# A minibinder against a DUF4143 domain-containing protein

The target was a DUF4143 domain-containing protein from Bacillales.

Target sequence: MNLKGDISTFFRFLEVGVFETENEFSLQHELGIFLRTMIESPYKLQFGRSVNFFYPNEKGQKSEIDIVIYNPATEERYGIELNFPNKGQHVEQMFHLIKDIKFMEEVKKLGFTKTYAVTYVEDALYYRGSKTDGIYAYFRSNKPIQGVIQKHGGKKEESLQIENTYKVRWNSLGNGGKYYIVET

Starting binder: GFTEEDKELLKEMLDKIMAAHAGTKNKELRKALAAAQDKFNDPDVTDEELRDGFKAVMEEVRQ

Structure prediction before any mutation:
């Protein structure tokens, strides 16, 4: 299965108008439909599947994975978290994007075969702007996402620990949008 | 409009969908796939016709 390649293909088809989206829900739905078209039996695709479905002994893990592809006869499992932030509050949203990377990192550690944090934006302030320090550096200046990530500003101070190293690499689309795929 | 690279990606997607649904009992999906394939074989096809062909395939997949 080449899931990263299939996600990339989806965005090219979004670029040329095969798929249309207005918000994160519709983007997730269209991506899931596309991926369901591309996968073969016996794989299943589910939206919003709880981590506890796969790991019932993980106390307190109530988080749902936006899109899961899995073979019910094996341990082969793929997770995707998808974001389309389009309402401003850029510090809050940028920290949320990193939280999703952390979530996928944790899901990978539990035993998922591959995990992805995928973001699509139409708002240029996610990849461009006068502020290039702090949390902006990860998205506007290609600073590696690693170690302690701090949210200064926004609604409240918050931090989290990233164990591996990731980079946001924006891919431009001819429709004016950009996306990235982070494999954890 | 579609570049040649775009058309190659659409063809690859069509081939993958056809492979994934080989032997399907969904008559309307088979019909939509065949129609989309015919459009790729048409040297005079427009980008709109190719896009519409894929939208028809995806509509059947959504069912």
């Amino acid at each position: 299965m080449n899931l990263k390649g299939d996600i990339s293909t989806f965005f090219r088809f979004l670029e040329v108008g095969v798929f249309e989206t207005e918000n994160e829900f519709s983007l997730q739905h269209e991506l899931g439909i596309f991926l369901r078209t591309m996968i073969e039996s016996p794989y299943k695709l589910q939206f919003g599947r709880s981590v506890n479905f796969f790991y019932p002994n993980e106390k307190g893990q109530k988080s749902e994975i936006d899109i899961v592809i899995y073979n019910p006869a094996t341990e082969e499992r793929y997770g995707i978290e998808l974001n389309f932030p389009n309402k401003g509050q850029h510090v809050e949203q940028m920290f949320h994007l990193i939280k999703d990377i952390k979530f996928m990192e944790e899901v990978k550690k539990l035993g998922f075969t591959k995990t992805y944090a995928v973001t699509y934006v139409e708002d240029a302030l996610y990849y461009r702007g006068s502020k290039t320090d702090g949390i902006y550096a990860y998205f506007r200046s290609n600073k590696p996402i690693q170690g302690v990530i701090q949210k200064h500003g926004g609604k409240k101070e918050e931090s989290l620990q990233i164990e591996n190293t990731y980079k946001v690499r924006w891919n431009s689309l001819g429709n004016g949008g950009k996306y990235y795929i982070v494999e954890t | 409009g579609f570049t040649e690279e775009d058309k190659e990606l659409l063809k690859e997607m069509l081939d993958k969908i056809m492979a994934a649904h080989a032997g399907t009992k969904n008559k309307e999906l088979r019909k939509a796939l065949a129609a989309a394939q015919d459009k790729f074989n048409d040297p005079d096809v427009t980008d709109e016709e190719l896009r519409d062909g894929f939208k028809a395939v995806m509509e059947e997949v959504r069912q």

All structures and binding outcomes here were predicted by computer, not measured.

## The binder's first and third helices

Relative to the starting design, p.Lys16Asp with p.Ala20Tyr made a poorer predicted binder. The pair reversed a charge and added a bulky ring on helix 1, but neither design could be placed reliably on the target, so contacts offered no explanation. The starting sequence remained the working design.

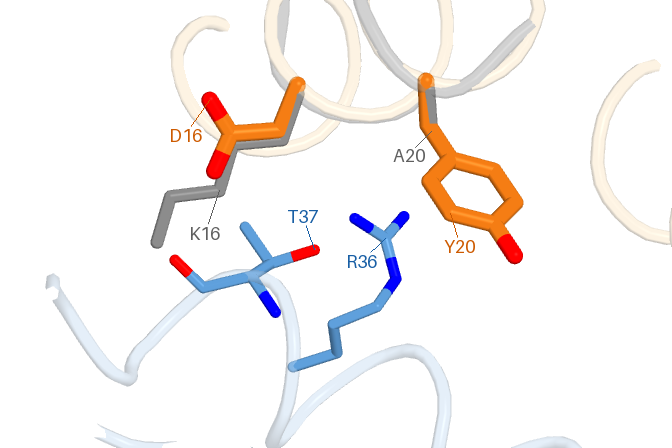
p.Lys16Asp and p.Ala20Tyr near target Arg36 and Thr37, with the old binder overlaid on the new pose, old side chains gray, new ones orange and target residues blue. Here and below, any dashes link polar atoms that lie close in one sampled model; some don't hold up in repeat predictions, and the text doesn't count them.

Introduced into the working design, p.Ile17Val and p.Met58Leu produced a loss in computed binding. Both were conservative hydrophobic exchanges, on helices 1 and 3 respectively. The binding mode stayed uncertain, and neither was kept.

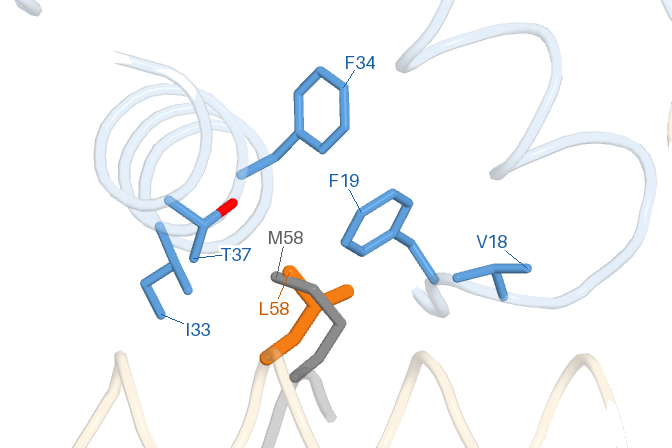
p.Met58Leu beside target Val18, Phe19, Ile33, Phe34 and Thr37.

When the binder took on p.Leu9Phe and p.Met58Phe, its predicted engagement with the target was greatly enhanced. A well-defined complex emerged. On helix 1, Phe9 lay against target Thr9, Arg12 and Phe13, while on helix 3, Phe58 settled among target Phe13, Val18, Phe19, Phe34 and Thr37. Broad, rigid rings plausibly suited this aromatic, largely nonpolar surface, although their separate contributions were unresolved. This mutant became the working design.

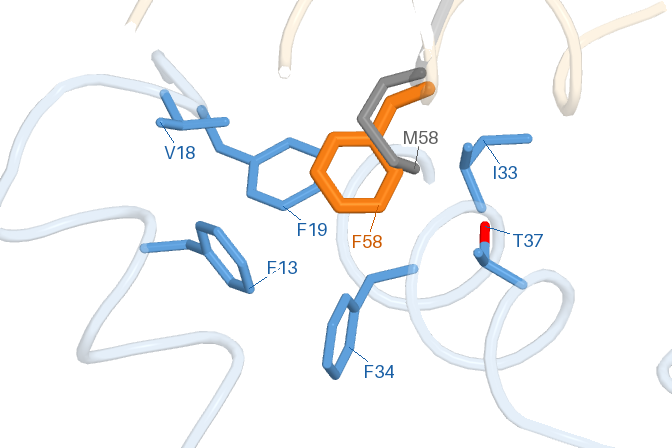
p.Met58Phe among target Phe13, Val18, Phe19, Ile33, Phe34 and Thr37.

With p.Phe2Tyr and the reversion p.Phe58Met, modelled recognition deteriorated sharply. In the binder's N-terminal loop, Tyr2 kept the contact with target Val16 and added a hydrogen bond to its backbone. Met58, however, reached only target Phe19, and binder Ile17 and His21 lost hold of target Thr37, while binder Arg51 lost its hydrogen bond to target Val16. Removing the ring from the hydrophobic patch seemed the likelier cause, and the mutant was dropped.

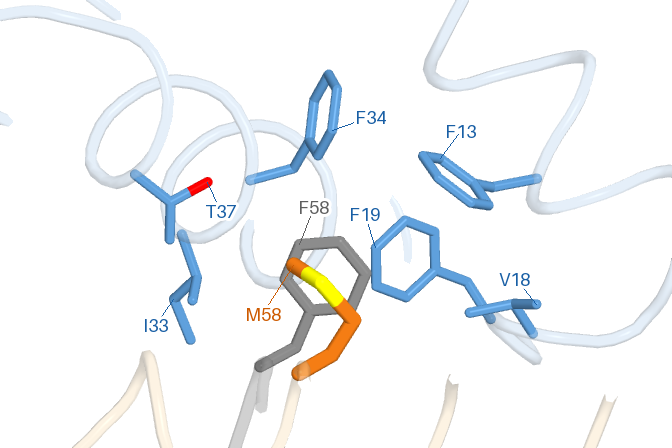
p.Phe58Met among target Phe13, Val18, Phe19, Ile33, Phe34 and Thr37.

## Helix 2 and the surface around target Phe13

The mutation p.Ala36Leu left the binder holding the target about as tightly, by prediction. Neither side chain at this helix 2 position made a persistent target contact, so the extra hydrophobic bulk presumably had nothing to bind. The working design kept Ala36.

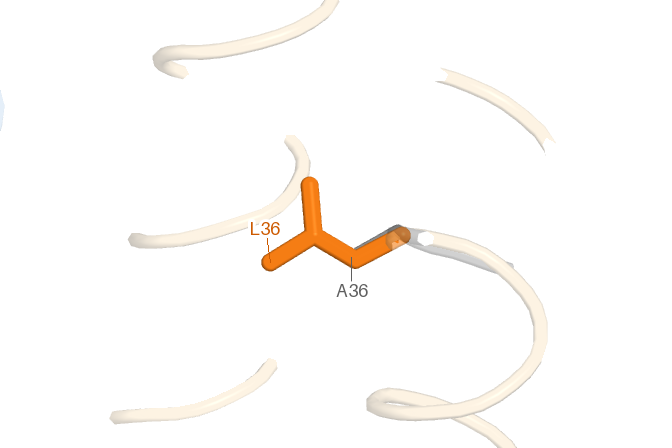
p.Ala36Leu, with no target residue close enough to be drawn.

Compared with the working design, p.Met13Val, p.Phe54Tyr and p.Arg62Leu together made a much poorer predicted binder. Binder Val13 still met target Thr9, Phe13 and Met38, as methionine had. On helix 3, Tyr54 kept target Phe13 but lost Val18, and Leu62 kept target Ile33 but could not replace arginine's salt bridge to Glu30. The bridge from binder Lys55 to target Glu20 also disappeared. Losing two ion pairs was a plausible cause, though no mutation was isolated, and all three were discarded.

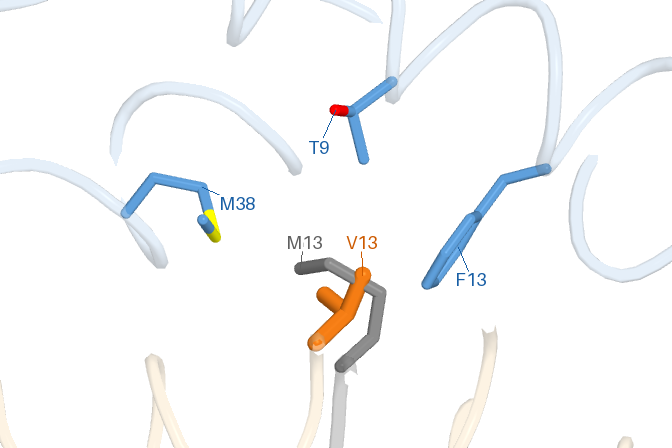
p.Met13Val beside target Thr9, Phe13 and Met38.

Introducing p.Phe9Gln and p.Leu10Ile into helix 1 produced a large loss in computed binding. Ile10 preserved leucine's contact with target Phe13, but Gln9 only grazed target Thr9, where the ring had covered Thr9, Arg12 and Phe13. A flexible polar amide was probably a poor substitute for that flat nonpolar face. New contacts elsewhere, including a salt bridge from binder Lys16 to target Asp6, did not compensate, and the working design stood.

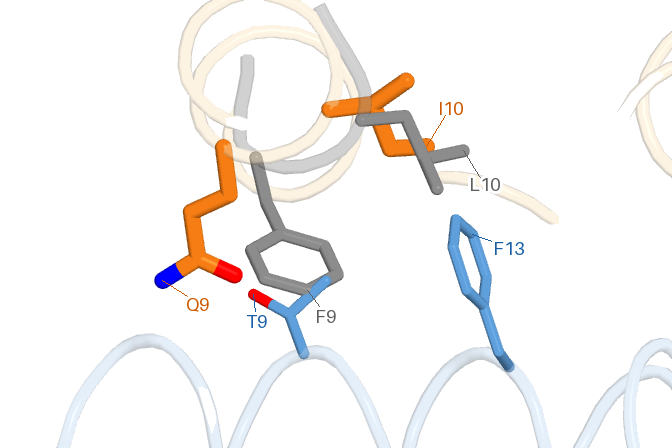
p.Phe9Gln and p.Leu10Ile near target Thr9 and Phe13, with the old binder overlaid on the new pose.

## The charged edges and aromatic centre

When the binder took on p.Asp6Arg alone, its predicted engagement was severely impaired. On helix 1, Asp6 had paired with target Arg12; Arg6 paired with target Glu15 instead, and both touched target Val16. Trading one salt bridge for another did not readily explain so large a loss, although a positive charge near target Arg12 may have been unfavorable. The aspartate stayed.

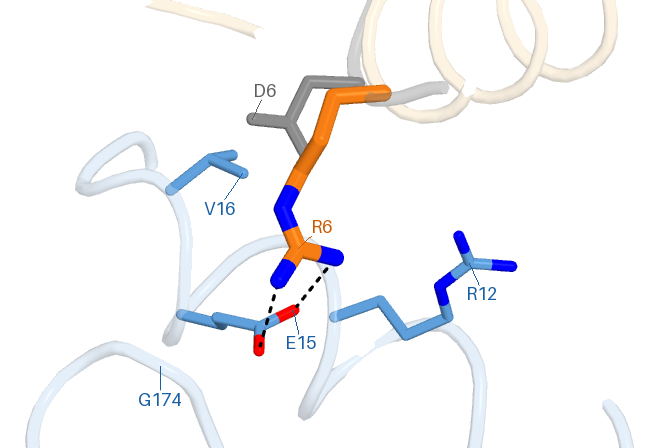
p.Asp6Arg with target Arg12, Glu15, Val16 and Gly174.

Once p.Phe58Ile and p.Arg62Ser were made, modelled recognition deteriorated markedly. The binder no longer had a dependable position on the target. Helix 3 had given up both the ring that sat in the hydrophobic patch and the long cation that reached target Glu30, and the smaller replacements probably could do neither job. Both mutations were set aside.

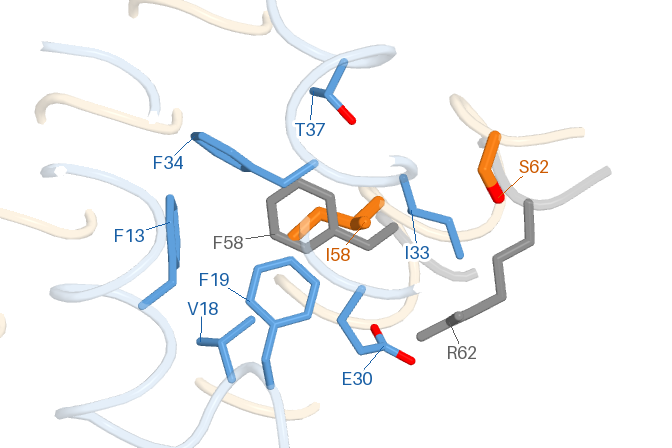
p.Phe58Ile and p.Arg62Ser with target Phe13, Val18, Phe19, Glu30, Ile33, Phe34 and Thr37.

Together, p.Glu5Arg, p.Phe9Met and p.Met13Phe were predicted to leave the binder attached far less tightly. On helix 1, Glu5 had only brushed target Arg12, and Arg5 found no lasting partner. Met9 retained target Phe13 but lost Thr9 and Arg12. The new ring at binder position 13 reached target Phe13, Phe19, Phe34, Thr37 and Met38, much of the surface already used by binder Phe58, while binder Phe54 lost target Phe13. Moving the ring one turn along the helix may have crowded the centre while uncovering the edge. None was retained.

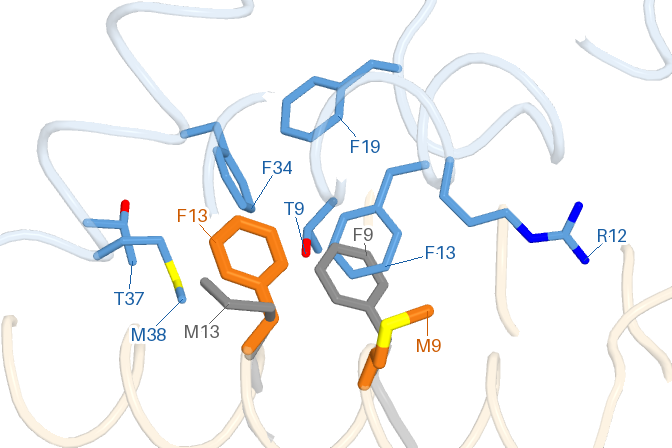
p.Met13Phe and p.Phe9Met near target Thr9, Arg12, Phe13, Phe19, Phe34, Thr37 and Met38, with the old binder overlaid on the new pose.

## The rim, from target Val16 to Glu40

Relative to the working design, p.Phe2Tyr, p.Met13Asn and p.Lys27Glu made a better predicted binder. The Tyr2 side chain again touched target Val16 and added a hydrogen bond to its backbone. Binder Asn13 kept target Phe13 but gave up Thr9 and Met38, and position 27 on helix 2 had no stable target contact before or after. Binder Asp6 lost its contact with target Val16, and binder Arg51 its hydrogen bond there. Tyrosine's new bond may have helped, but the contacts did not settle the source of the gain. All three mutations were carried forward.

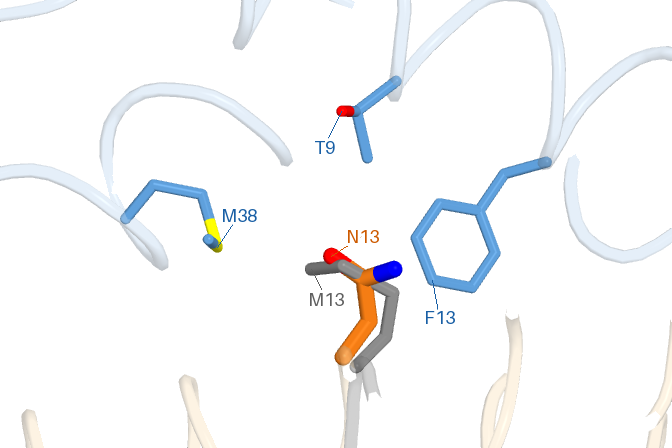
p.Met13Asn beside target Thr9, Phe13 and Met38.

Added to this new working design, p.Ala20Ile produced a gain in computed binding. Alanine on helix 1 had touched only target Glu40, whereas isoleucine also reached target Met38, and binder Asp6 regained target Val16. The gain belonged to this single mutation, probably because the larger aliphatic group extended nonpolar packing onto the methionine. Ile20 joined the working design.

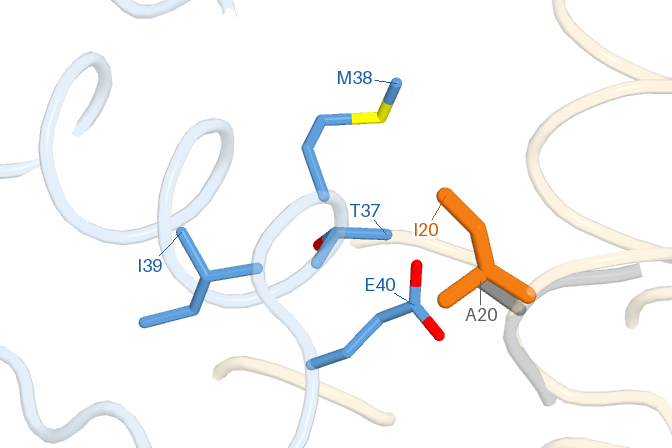
p.Ala20Ile beside target Thr37, Met38, Ile39 and Glu40.

When the binder acquired p.Tyr2Leu and p.Arg62Ala, its expected engagement was badly impaired. Binder Tyr2 had hydrogen-bonded to target Val16, while binder Arg62 had hydrogen-bonded to target His29, paired with Glu30 and rested against Ile33. Neither replacement side chain could make those polar interactions, and the complex became ill-defined, plausibly because both ends of the binder chain had lost their attachments. The mutant was discarded.

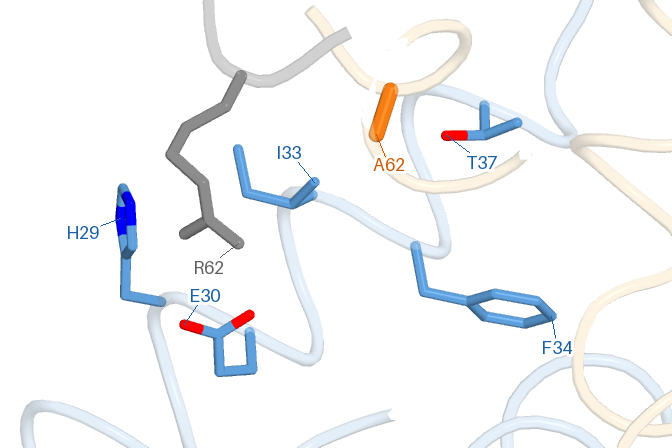
p.Arg62Ala near target His29, Glu30, Ile33, Phe34 and Thr37, with the mutant overlaid on the earlier design's pose.

## The face of helix 1

With p.Leu10Ala alone, modelled recognition deteriorated steeply. Binder Leu10 had leaned on target Phe13, but alanine made no consistent contact, and binder Asp6 slipped away from target Val16. A methyl group was apparently too short to fill the space beside the target's ring. Leucine was retained.

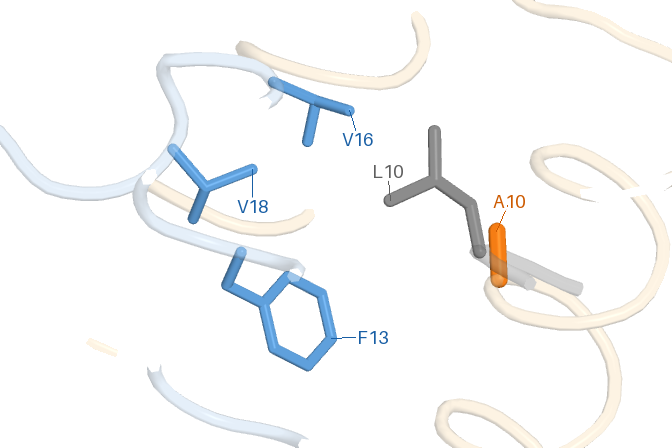
p.Leu10Ala with target Phe13, Val16 and Val18.

The pair p.Asp6Glu and p.Asn13Leu left the binder holding the target much less tightly, by prediction. Binder Leu13 kept target Phe13 and added Met38, but binder Glu6 lost aspartate's contact with target Val16. Elsewhere in the binder, Tyr2 lost its hydrogen bond, Phe9 came off target Phe13 and Phe54 came off target Val18. One or both mutations may have disturbed the seating of helix 1, and neither was kept.

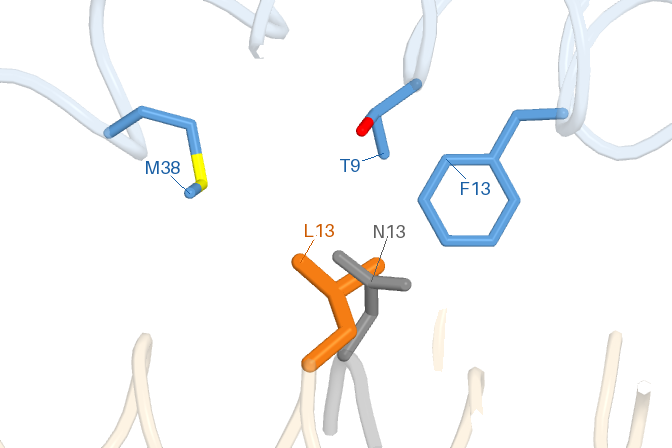
p.Asn13Leu beside target Thr9, Phe13 and Met38.

## The whole interface

The best design carried p.Phe2Tyr, p.Leu9Phe, p.Met13Asn, p.Ala20Ile, p.Lys27Glu and p.Met58Phe. It had a confidently modelled interface and was predicted to bind far better than the starting sequence.

Final binder: GYTEEDKEFLKENLDKIMAIHAGTKNEELRKALAAAQDKFNDPDVTDEELRDGFKAVFEEVRQ

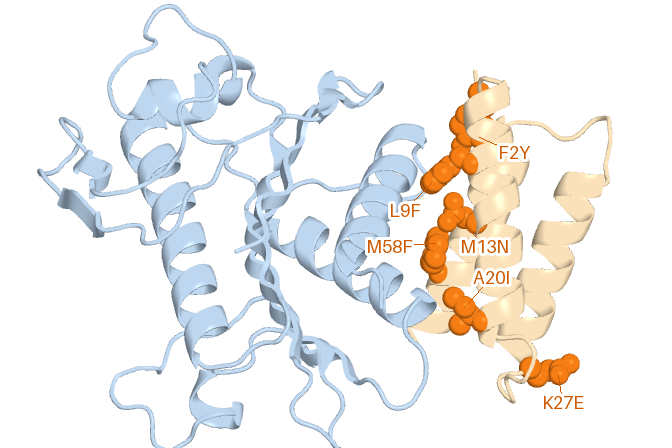
The final complex, with the target pale blue, the binder pale orange and side chains that differ from the start as orange spheres.

Overall, the predictions favored a binder that covered the hydrophobic surface around target Phe13 from two helices. Binder Phe58 occupied the patch extending to target Phe19 and Phe34, while binder Phe9, Leu10 and Phe54 also surrounded target Phe13. Every mutant that removed the ring at binder position 9 or 58 fared much worse, though always alongside other mutations. Single mutations gave cleaner support for leucine at 10 and isoleucine at 20 over alanine.

Around that core, the predictions favored binder Tyr2 for bonding to the backbone of target Val16, aspartate at binder position 6, and binder Arg62 opposite target Glu30, with binder Lys55 pairing with target Glu20. Of these, only position 6 was tested alone. Binder position 13 accepted a small polar asparagine, and enlarging position 36 on helix 2 brought no computed benefit. The changes to avoid, on these predictions, were stripping the core rings, shortening Leu10, reversing the charge at position 6 and replacing Arg62 with a neutral side chain.